# Mutating a minibinder against a Burkholderia DUF1311 protein

The target is a DUF1311 domain-containing protein from the Burkholderia cepacia complex.

Target sequence: MLYFLSIGAVEAAEPNCVRAESSQEIFECSRGAREGAVRAVTLSYKNLLNRIQMQYVNDAALGVDFSKLAASSHKYWVIHTEKDCRIEAFDIEPGTQAYETTVNHCVARKSVERTTYLDSLVR

Starting minibinder: DDIDTSKFTQEGKQAYLGFLIALASLDAEDVGPDDPEFQKALADFEKKTGVKVGDPNDPANKNNPGYPSLRELVAFLASRPPKPPKQ

The predicted pose of the binder on its target:
């Protein structure tokens, strides 16, 4: 669900991420940055599939081949990204907010880069 | 494993592309597989191809050849960890 169905008492606005100072605020901001960037790259991937569908409307065999390749490439990009981001956080204790913050920022950064690439395909 | 699409008709291939887009839309719009528009795309795909993508919670679907790979694709694209309790 795009809108988390939180109990109304806990649906307060996002913390001020410009001035996040506590470990909890920094973590929550990194999680939001990741979620936003991952949503954007997922939309970019969906839009690529739409462009493939439209460009190959008269050659469905080739459109399917392209779409399967795009889906496979994106699946492995997701897996690879998660592992590389754990490498970046390797010296931080897993399960801590500091570890997750590092992973979240890494995933967000790589997702933005991927979005740029995917948006360039099948113009 | 990837679904073998070589046996699909032209119409079936088009339905498969539409289904892939619907899968990506679930994640992009943060909606679950019970979404009515997704269910329509799924039903259309199954009807036009004969592939069955079953309910993952139904034990009978463990042996459905199309189910694990499609669900795995959605999960990987979402990059979703198991949801912890927030409340």
């Amino acid at each position: 669900m795009l809108y988390f169905l939180s109990i109304g008492a806990v649906e307060a606005a996002e913390p001020n991420c410009v001035r996040a100072e506590s470990s909890q605020e920094i973590f929550e901001c990194s999680r939001g940055a990741r979620e936003g960037a991952v949503r954007a790259v997922t939309l970019s991937y969906k839009n690529l599939l739409n462009r493939i569908q439209m460009q190959y409307v008269n050659d469905a065999a080739l459109g399917v081949d392209f779409s399967k390749l795009a889906a496979s490439s994106h699946k492995y990009w997701v897996i690879h990204t998660e592992k590389d981001c754990r490498i970046e956080a390797f010296d931080i204790e897993p399960g801590t907010q500091a570890y997750e913050t590092t992973v979240n920022h890494c995933v967000a950064r790589k997702s933005v880069e991927r979005t740029t690439y995917l948006d360039s395909l099948v113009r | 494993d990837d679904i073998d699409t070589s046996k699909f008709t032209q119409e079936g291939k088009q339905a498969y592309l539409g289904f892939l887009i619907a899968l990506a839309s679930l994640d992009a719009e943060d909606v679950g597989p019970d979404d009515p528009e997704f269910q329509k795309a799924l039903a259309d795909f199954e009807k036009k191809t004969g592939v069955k993508v079953g309910d993952p919670n139904d034990p009978a679907n463990k042996n459905n050849p199309g189910y694990p790979s499609l669900r795995e694709l959605v999960a990987f694209l979402a990059s979703r960890p198991p949801k912890p309790p927030k409340q």

All structures and outcomes described here come from computation, and none has been measured experimentally.

## Round 1: L77Y

L77Y, in the binder's fourth helix, is predicted to boost binding, and the variant becomes the current lead. Leu77 has no stable contact, whereas the longer tyrosine just reaches the target's Tyr45, His74 and Lys75. Binder Leu73 also gains packing against Lys75, so the benefit may come from engaging this helix more fully.

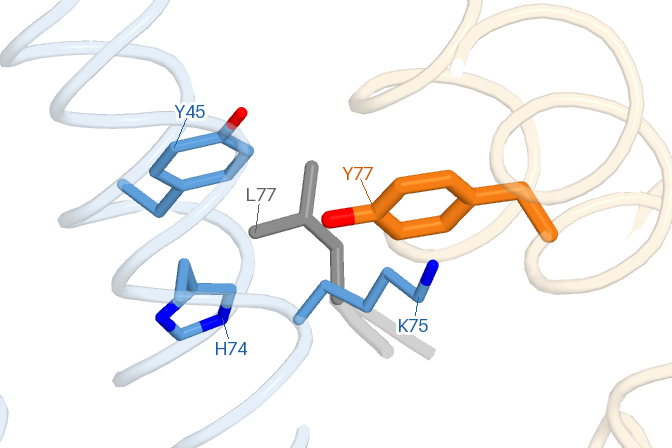
L77Y near target Tyr45, His74 and Lys75, with the old side chain gray, the new one orange and target residues blue. Throughout, dashed lines are the polar contacts of just the one model drawn; the discussion ignores those that don't recur across predictions.

## Round 2: F76D

Next door, F76D leaves predicted binding about the same. Phe76 rests on the target's Lys75, Val78 and Ile79, while aspartate finds no lasting partner. The pose shifts and other contacts disappear, including binder Glu72's salt bridge to Lys75. These losses do not explain the neutral result, and the lead keeps phenylalanine.

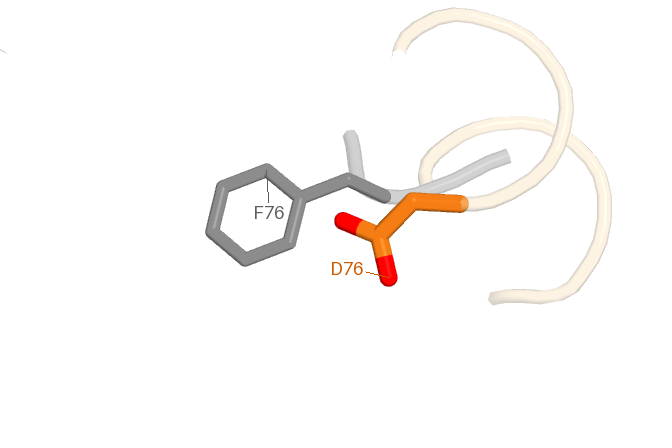
F76D, with no target residue close enough to draw.

## Round 3: K83Y

K83Y, in the binder's C-terminal loop, has no appreciable effect on predicted binding and is not kept. The lysine grazes target Glu35 and Arg39; tyrosine lies against Arg34 and Val107 instead. Binder Thr5 loses contact with target Lys68, so gains and losses may cancel.

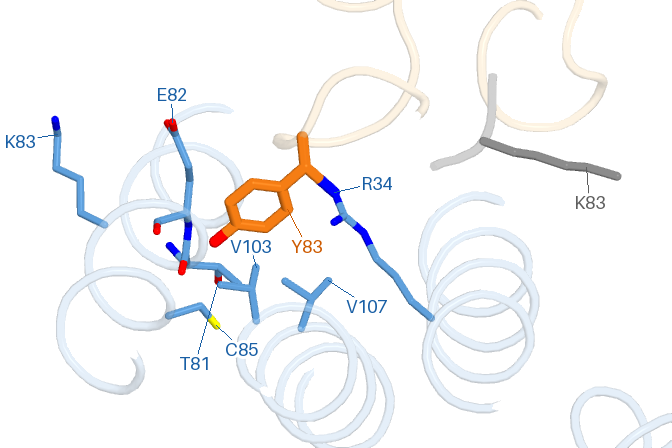
K83Y with nearby target residues, including Arg34 and Val107.

## Round 4: D2P

Predicted binding holds steady with D2P, near the binder's N-terminus. Asp2 only brushes target Lys68, and proline makes no consistent contact, although the binder adopts a different pose. Little seems to depend on this side chain, and the lead is unchanged.

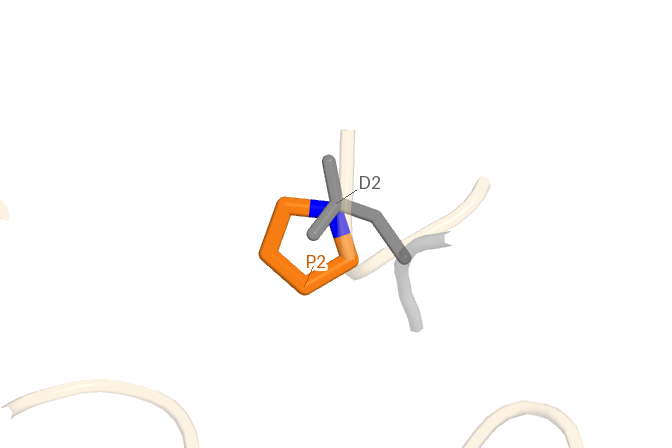
D2P, with no target residue within drawing range.

## Round 5: A24G

A24G, in the binder's first helix, is predicted to diminish binding sharply. Ala24 sets its methyl group against target Tyr45 and Lys46; with glycine, the complex cannot be placed reliably. Glycine removes that methyl and favors helices less, either of which could be responsible. Alanine stays.

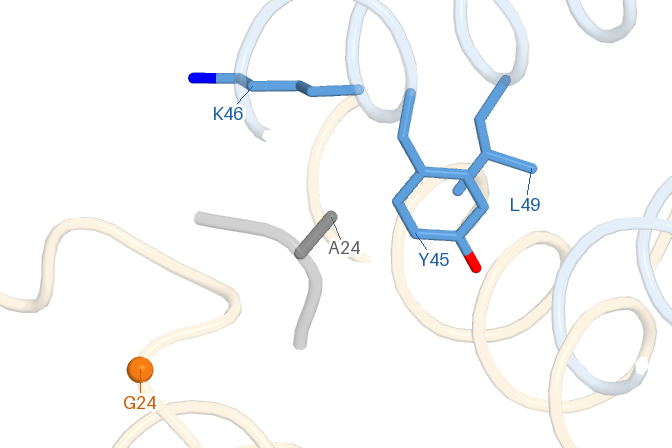
A24G laid onto the earlier pose, beside target Tyr45, Lys46 and Leu49.

## Round 6: S25W

A large drop in predicted binding follows S25W, one position along. Ser25 both touches target Lys46 and hydrogen-bonds to it. Tryptophan keeps the touch but loses the bond, suggesting that bulk is a poor substitute for a small hydroxyl. The mutation is discarded.

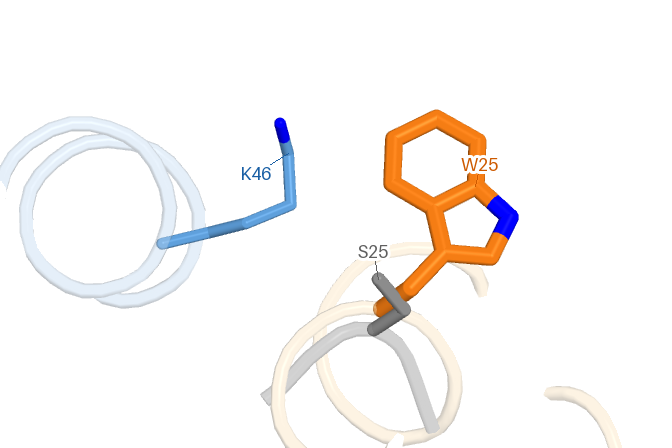
S25W beside target Lys46.

## Round 7: A28P

A28P is predicted to diminish binding greatly and is set aside. Ala28, late in the first helix, sits against target Thr42, but the proline variant has no dependable pose. Proline lacks the backbone NH used in helical hydrogen bonding, so it may distort this stretch.

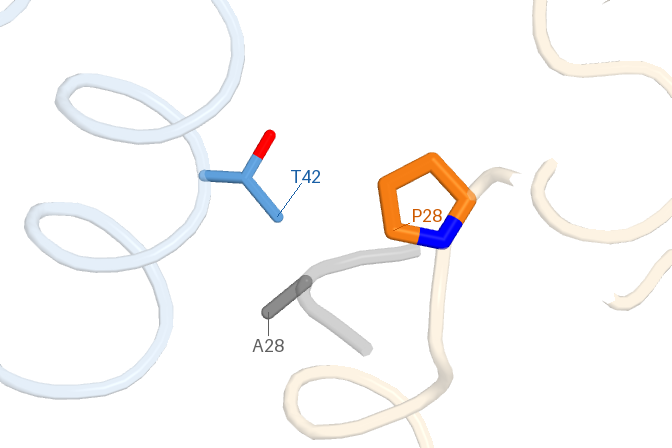
A28P laid onto the earlier pose, near target Thr42.

## Round 8: I21A

With I21A, predicted binding falls steeply. Ile21, in the middle of the first helix, spans target Lys46, Leu49, Asn50 and Gln53. Alanine is probably too short to cover this patch, and no trustworthy pose emerges. The lead retains isoleucine.

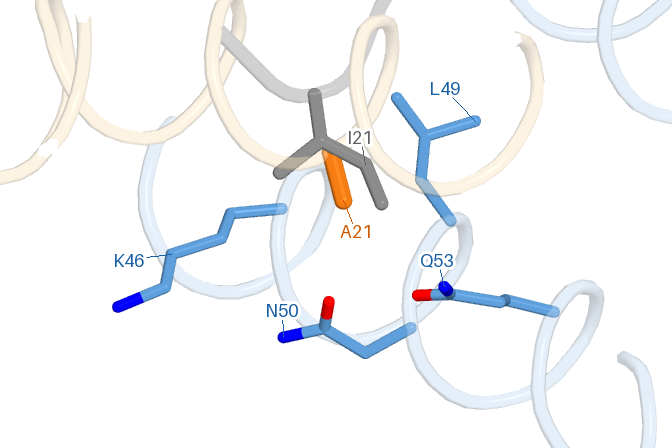
I21A facing target Lys46, Leu49, Asn50 and Gln53.

## Round 9: K13L

K13L, early in the first helix, is predicted to boost binding substantially and joins L77Y in the current lead. Both side chains contact target Ala60, Ala61 and Val64. That nonpolar patch offers lysine's charge no partner, so leucine probably suits it better.

Nearby, binder Leu17 gains packing on target Gly63 and Val64, and binder Leu20 on Lys68. The gain comes despite binder Ile3 losing its backbone hydrogen bond to Lys68, and binder Thr5 losing contact with Val64 and Lys68.

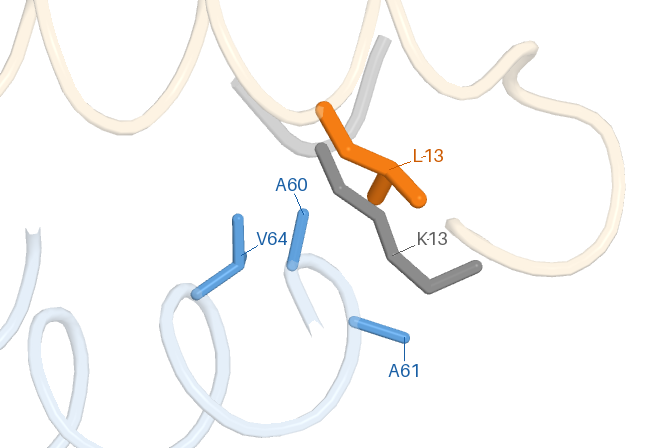
K13L against target Ala60, Ala61 and Val64.

## Round 10: L17M

One helical turn away, L17M is predicted to boost binding further and is carried forward. Leucine touches target Gly63 and Val64; methionine keeps both and adds Gln53 and Ala60. Its longer, unbranched side chain likely adapts better to this surface while remaining nonpolar.

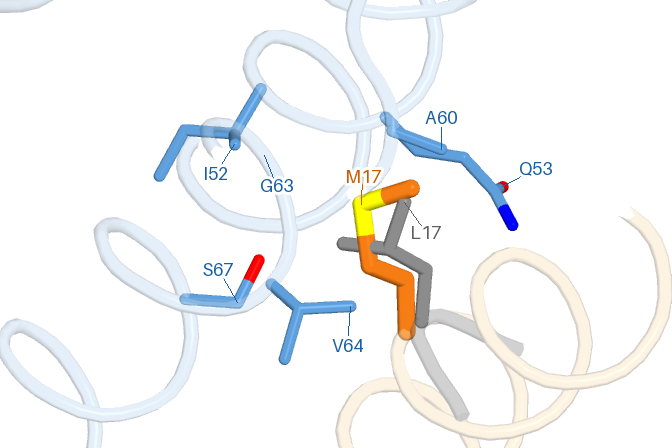
L17M among target residues including Gln53, Ala60, Gly63 and Val64.

## Round 11: S25L

S25L is predicted to diminish binding, so serine remains. Leucine makes only glancing contact with target Lys46 and cannot hydrogen-bond to it, and binder Glu29 loses its salt bridge to the same lysine. New contacts from binder Asp2 and Ala28 evidently do not compensate. As with tryptophan, losing the hydroxyl is a plausible cause.

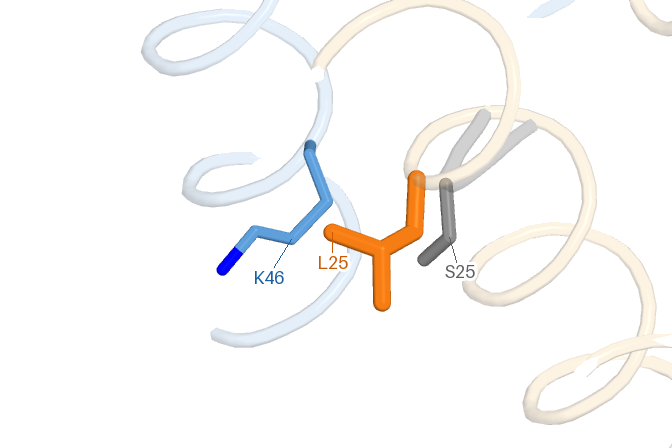
S25L next to target Lys46.

## Round 12: V74D

Predicted binding declines with V74D, in the fourth helix, and the mutation is dropped. Neither valine nor aspartate contacts the target consistently, so the effect is probably indirect. The pose shifts: binder Phe76 leaves target Lys75 and Ile79, and binder Leu20 leaves Lys68. The added charge may unsettle the helix's position.

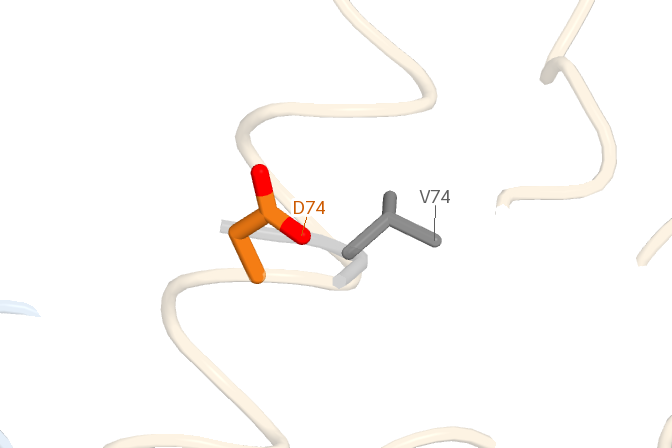
V74D, with no target residue near enough to show.

## Round 13: F76E

F76E is predicted to diminish binding and is not adopted. Glutamate touches target Lys75 and forms a salt bridge with it, but gives up phenylalanine's packing on Val78 and Ile79. In the shifted pose, binder Glu72 loses its own bridge to Lys75, and binder Tyr77 leaves target Tyr45. One bridge thus replaces another. Lost packing may matter, though aspartate was neutral in an earlier lead.

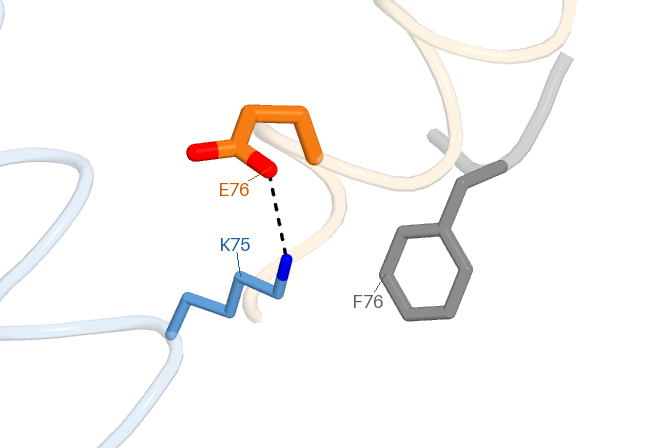
F76E beside target Lys75.

## Round 14: E29P

E29P, toward the end of the first helix, lowers predicted binding. Proline trades Glu29's salt bridge with target Lys46 for contact with Arg39. Binder Ser25 and Asp27 also lose packing on target Lys46 and Thr42, respectively. Both the missing charge and a constrained backbone could contribute, and glutamate stays.

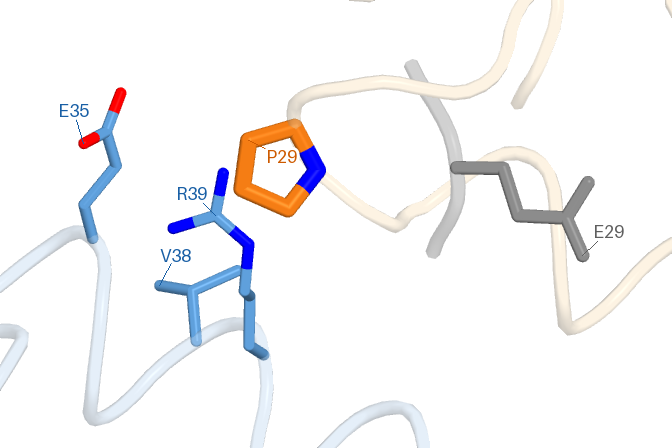
E29P near target Glu35, Val38 and Arg39.

## Round 15: P84I

P84I makes little difference to predicted binding, leaving the lead as it is. Proline lies against target Glu35, and isoleucine against Arg39. As at binder position 83, exchanging partners in this loop brings no evident advantage.

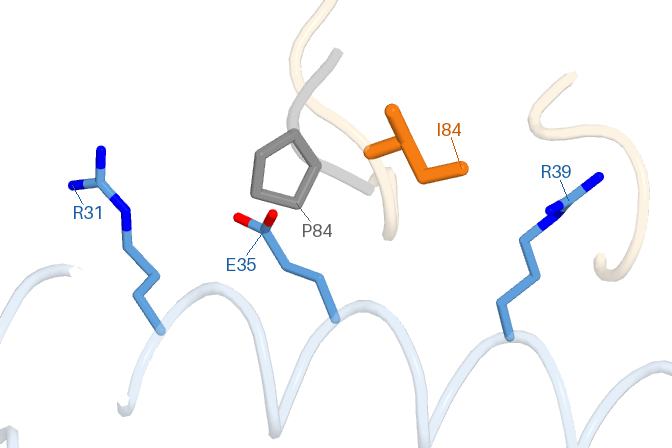
P84I near target Arg31, Glu35 and Arg39.

## Round 16: F76Y

F76Y is predicted to diminish binding and is left out. It adds only a hydroxyl, yet the ring no longer holds its contacts with target Lys75, Val78 and Ile79, and binder Tyr77 again leaves target Tyr45. That last loss is shared with F76E but not seen with the neutral F76D, so disturbing the neighbor may be the real cost.

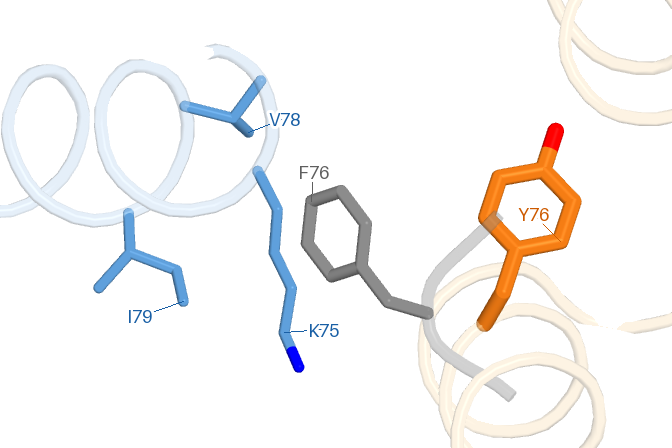
F76Y with target Lys75, Val78 and Ile79.

## Round 17: Y77A

Y77A reduces predicted binding, so tyrosine is retained. In the current lead, Tyr77 is more engaged than when first introduced: it packs against target Tyr45, Ala71 and Lys75 and hydrogen-bonds to the backbone of the latter two. Alanine keeps none of this, which suggests the site rewards a long aromatic side chain with a polar tip.

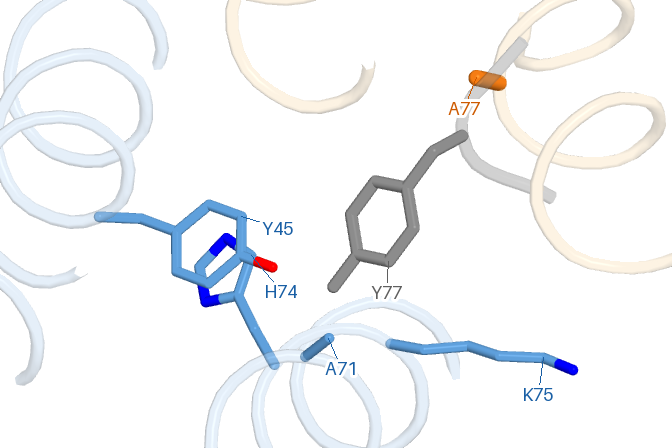
Y77A facing target Tyr45, Ala71, His74 and Lys75.

## Round 18: M17H

M17H is predicted to diminish binding, and methionine stays. Histidine loses target Ala60, keeps Gln53, Gly63 and Val64, and adds Ile52 and Ser67, with hydrogen bonds to Ser67 and the Leu49 backbone. The richer contacts do not explain the decline. Stripping water from a polar ring may cost more than those bonds return.

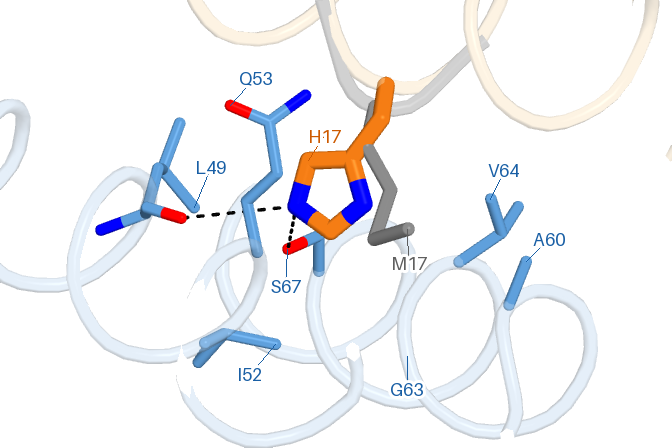
M17H among target residues including Leu49, Ile52, Gln53, Val64 and Ser67.

## The resulting design

The best design combines L77Y, K13L and L17M. It has a confidently modelled interface and is predicted to bind far better than the starting minibinder.

Final sequence: DDIDTSKFTQEGLQAYMGFLIALASLDAEDVGPDDPEFQKALADFEKKTGVKVGDPNDPANKNNPGYPSLRELVAFYASRPPKPPKQ

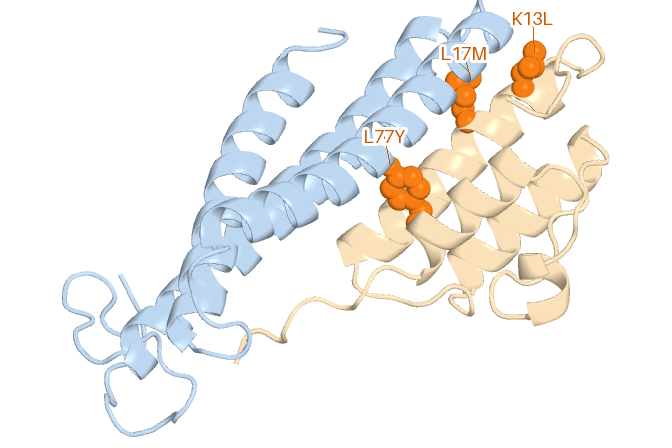
The final complex, with the target pale blue, the binder pale orange and the mutated side chains as orange spheres.

## What this target wants

The predictions favor a largely nonpolar face along the binder's first helix: leucine at 13 against target Ala60, Ala61 and Val64, flexible methionine at 17, and isoleucine at 21 over target Leu49 and its neighbors. Further along, they favor alanine at binder positions 24 and 28, followed in each case by a polar partner for target Lys46: Ser25 for a hydrogen bond and Glu29 for a salt bridge.

On the fourth helix, they favor tyrosine at 77, reaching target Tyr45, Ala71 and Lys75. Phenylalanine at 76, over target Val78 and Ile79, is unbeaten, although aspartate matched it in an earlier lead.

In the binder, the predictions argue against lysine at 13, histidine at 17, alanine at 21 or 77, glycine at 24, bulky hydrophobic residues at 25, proline at 28 or 29, aspartate at 74, and glutamate or tyrosine at 76. The substitutions tried at loop positions 2, 83 and 84 offer no predicted gain.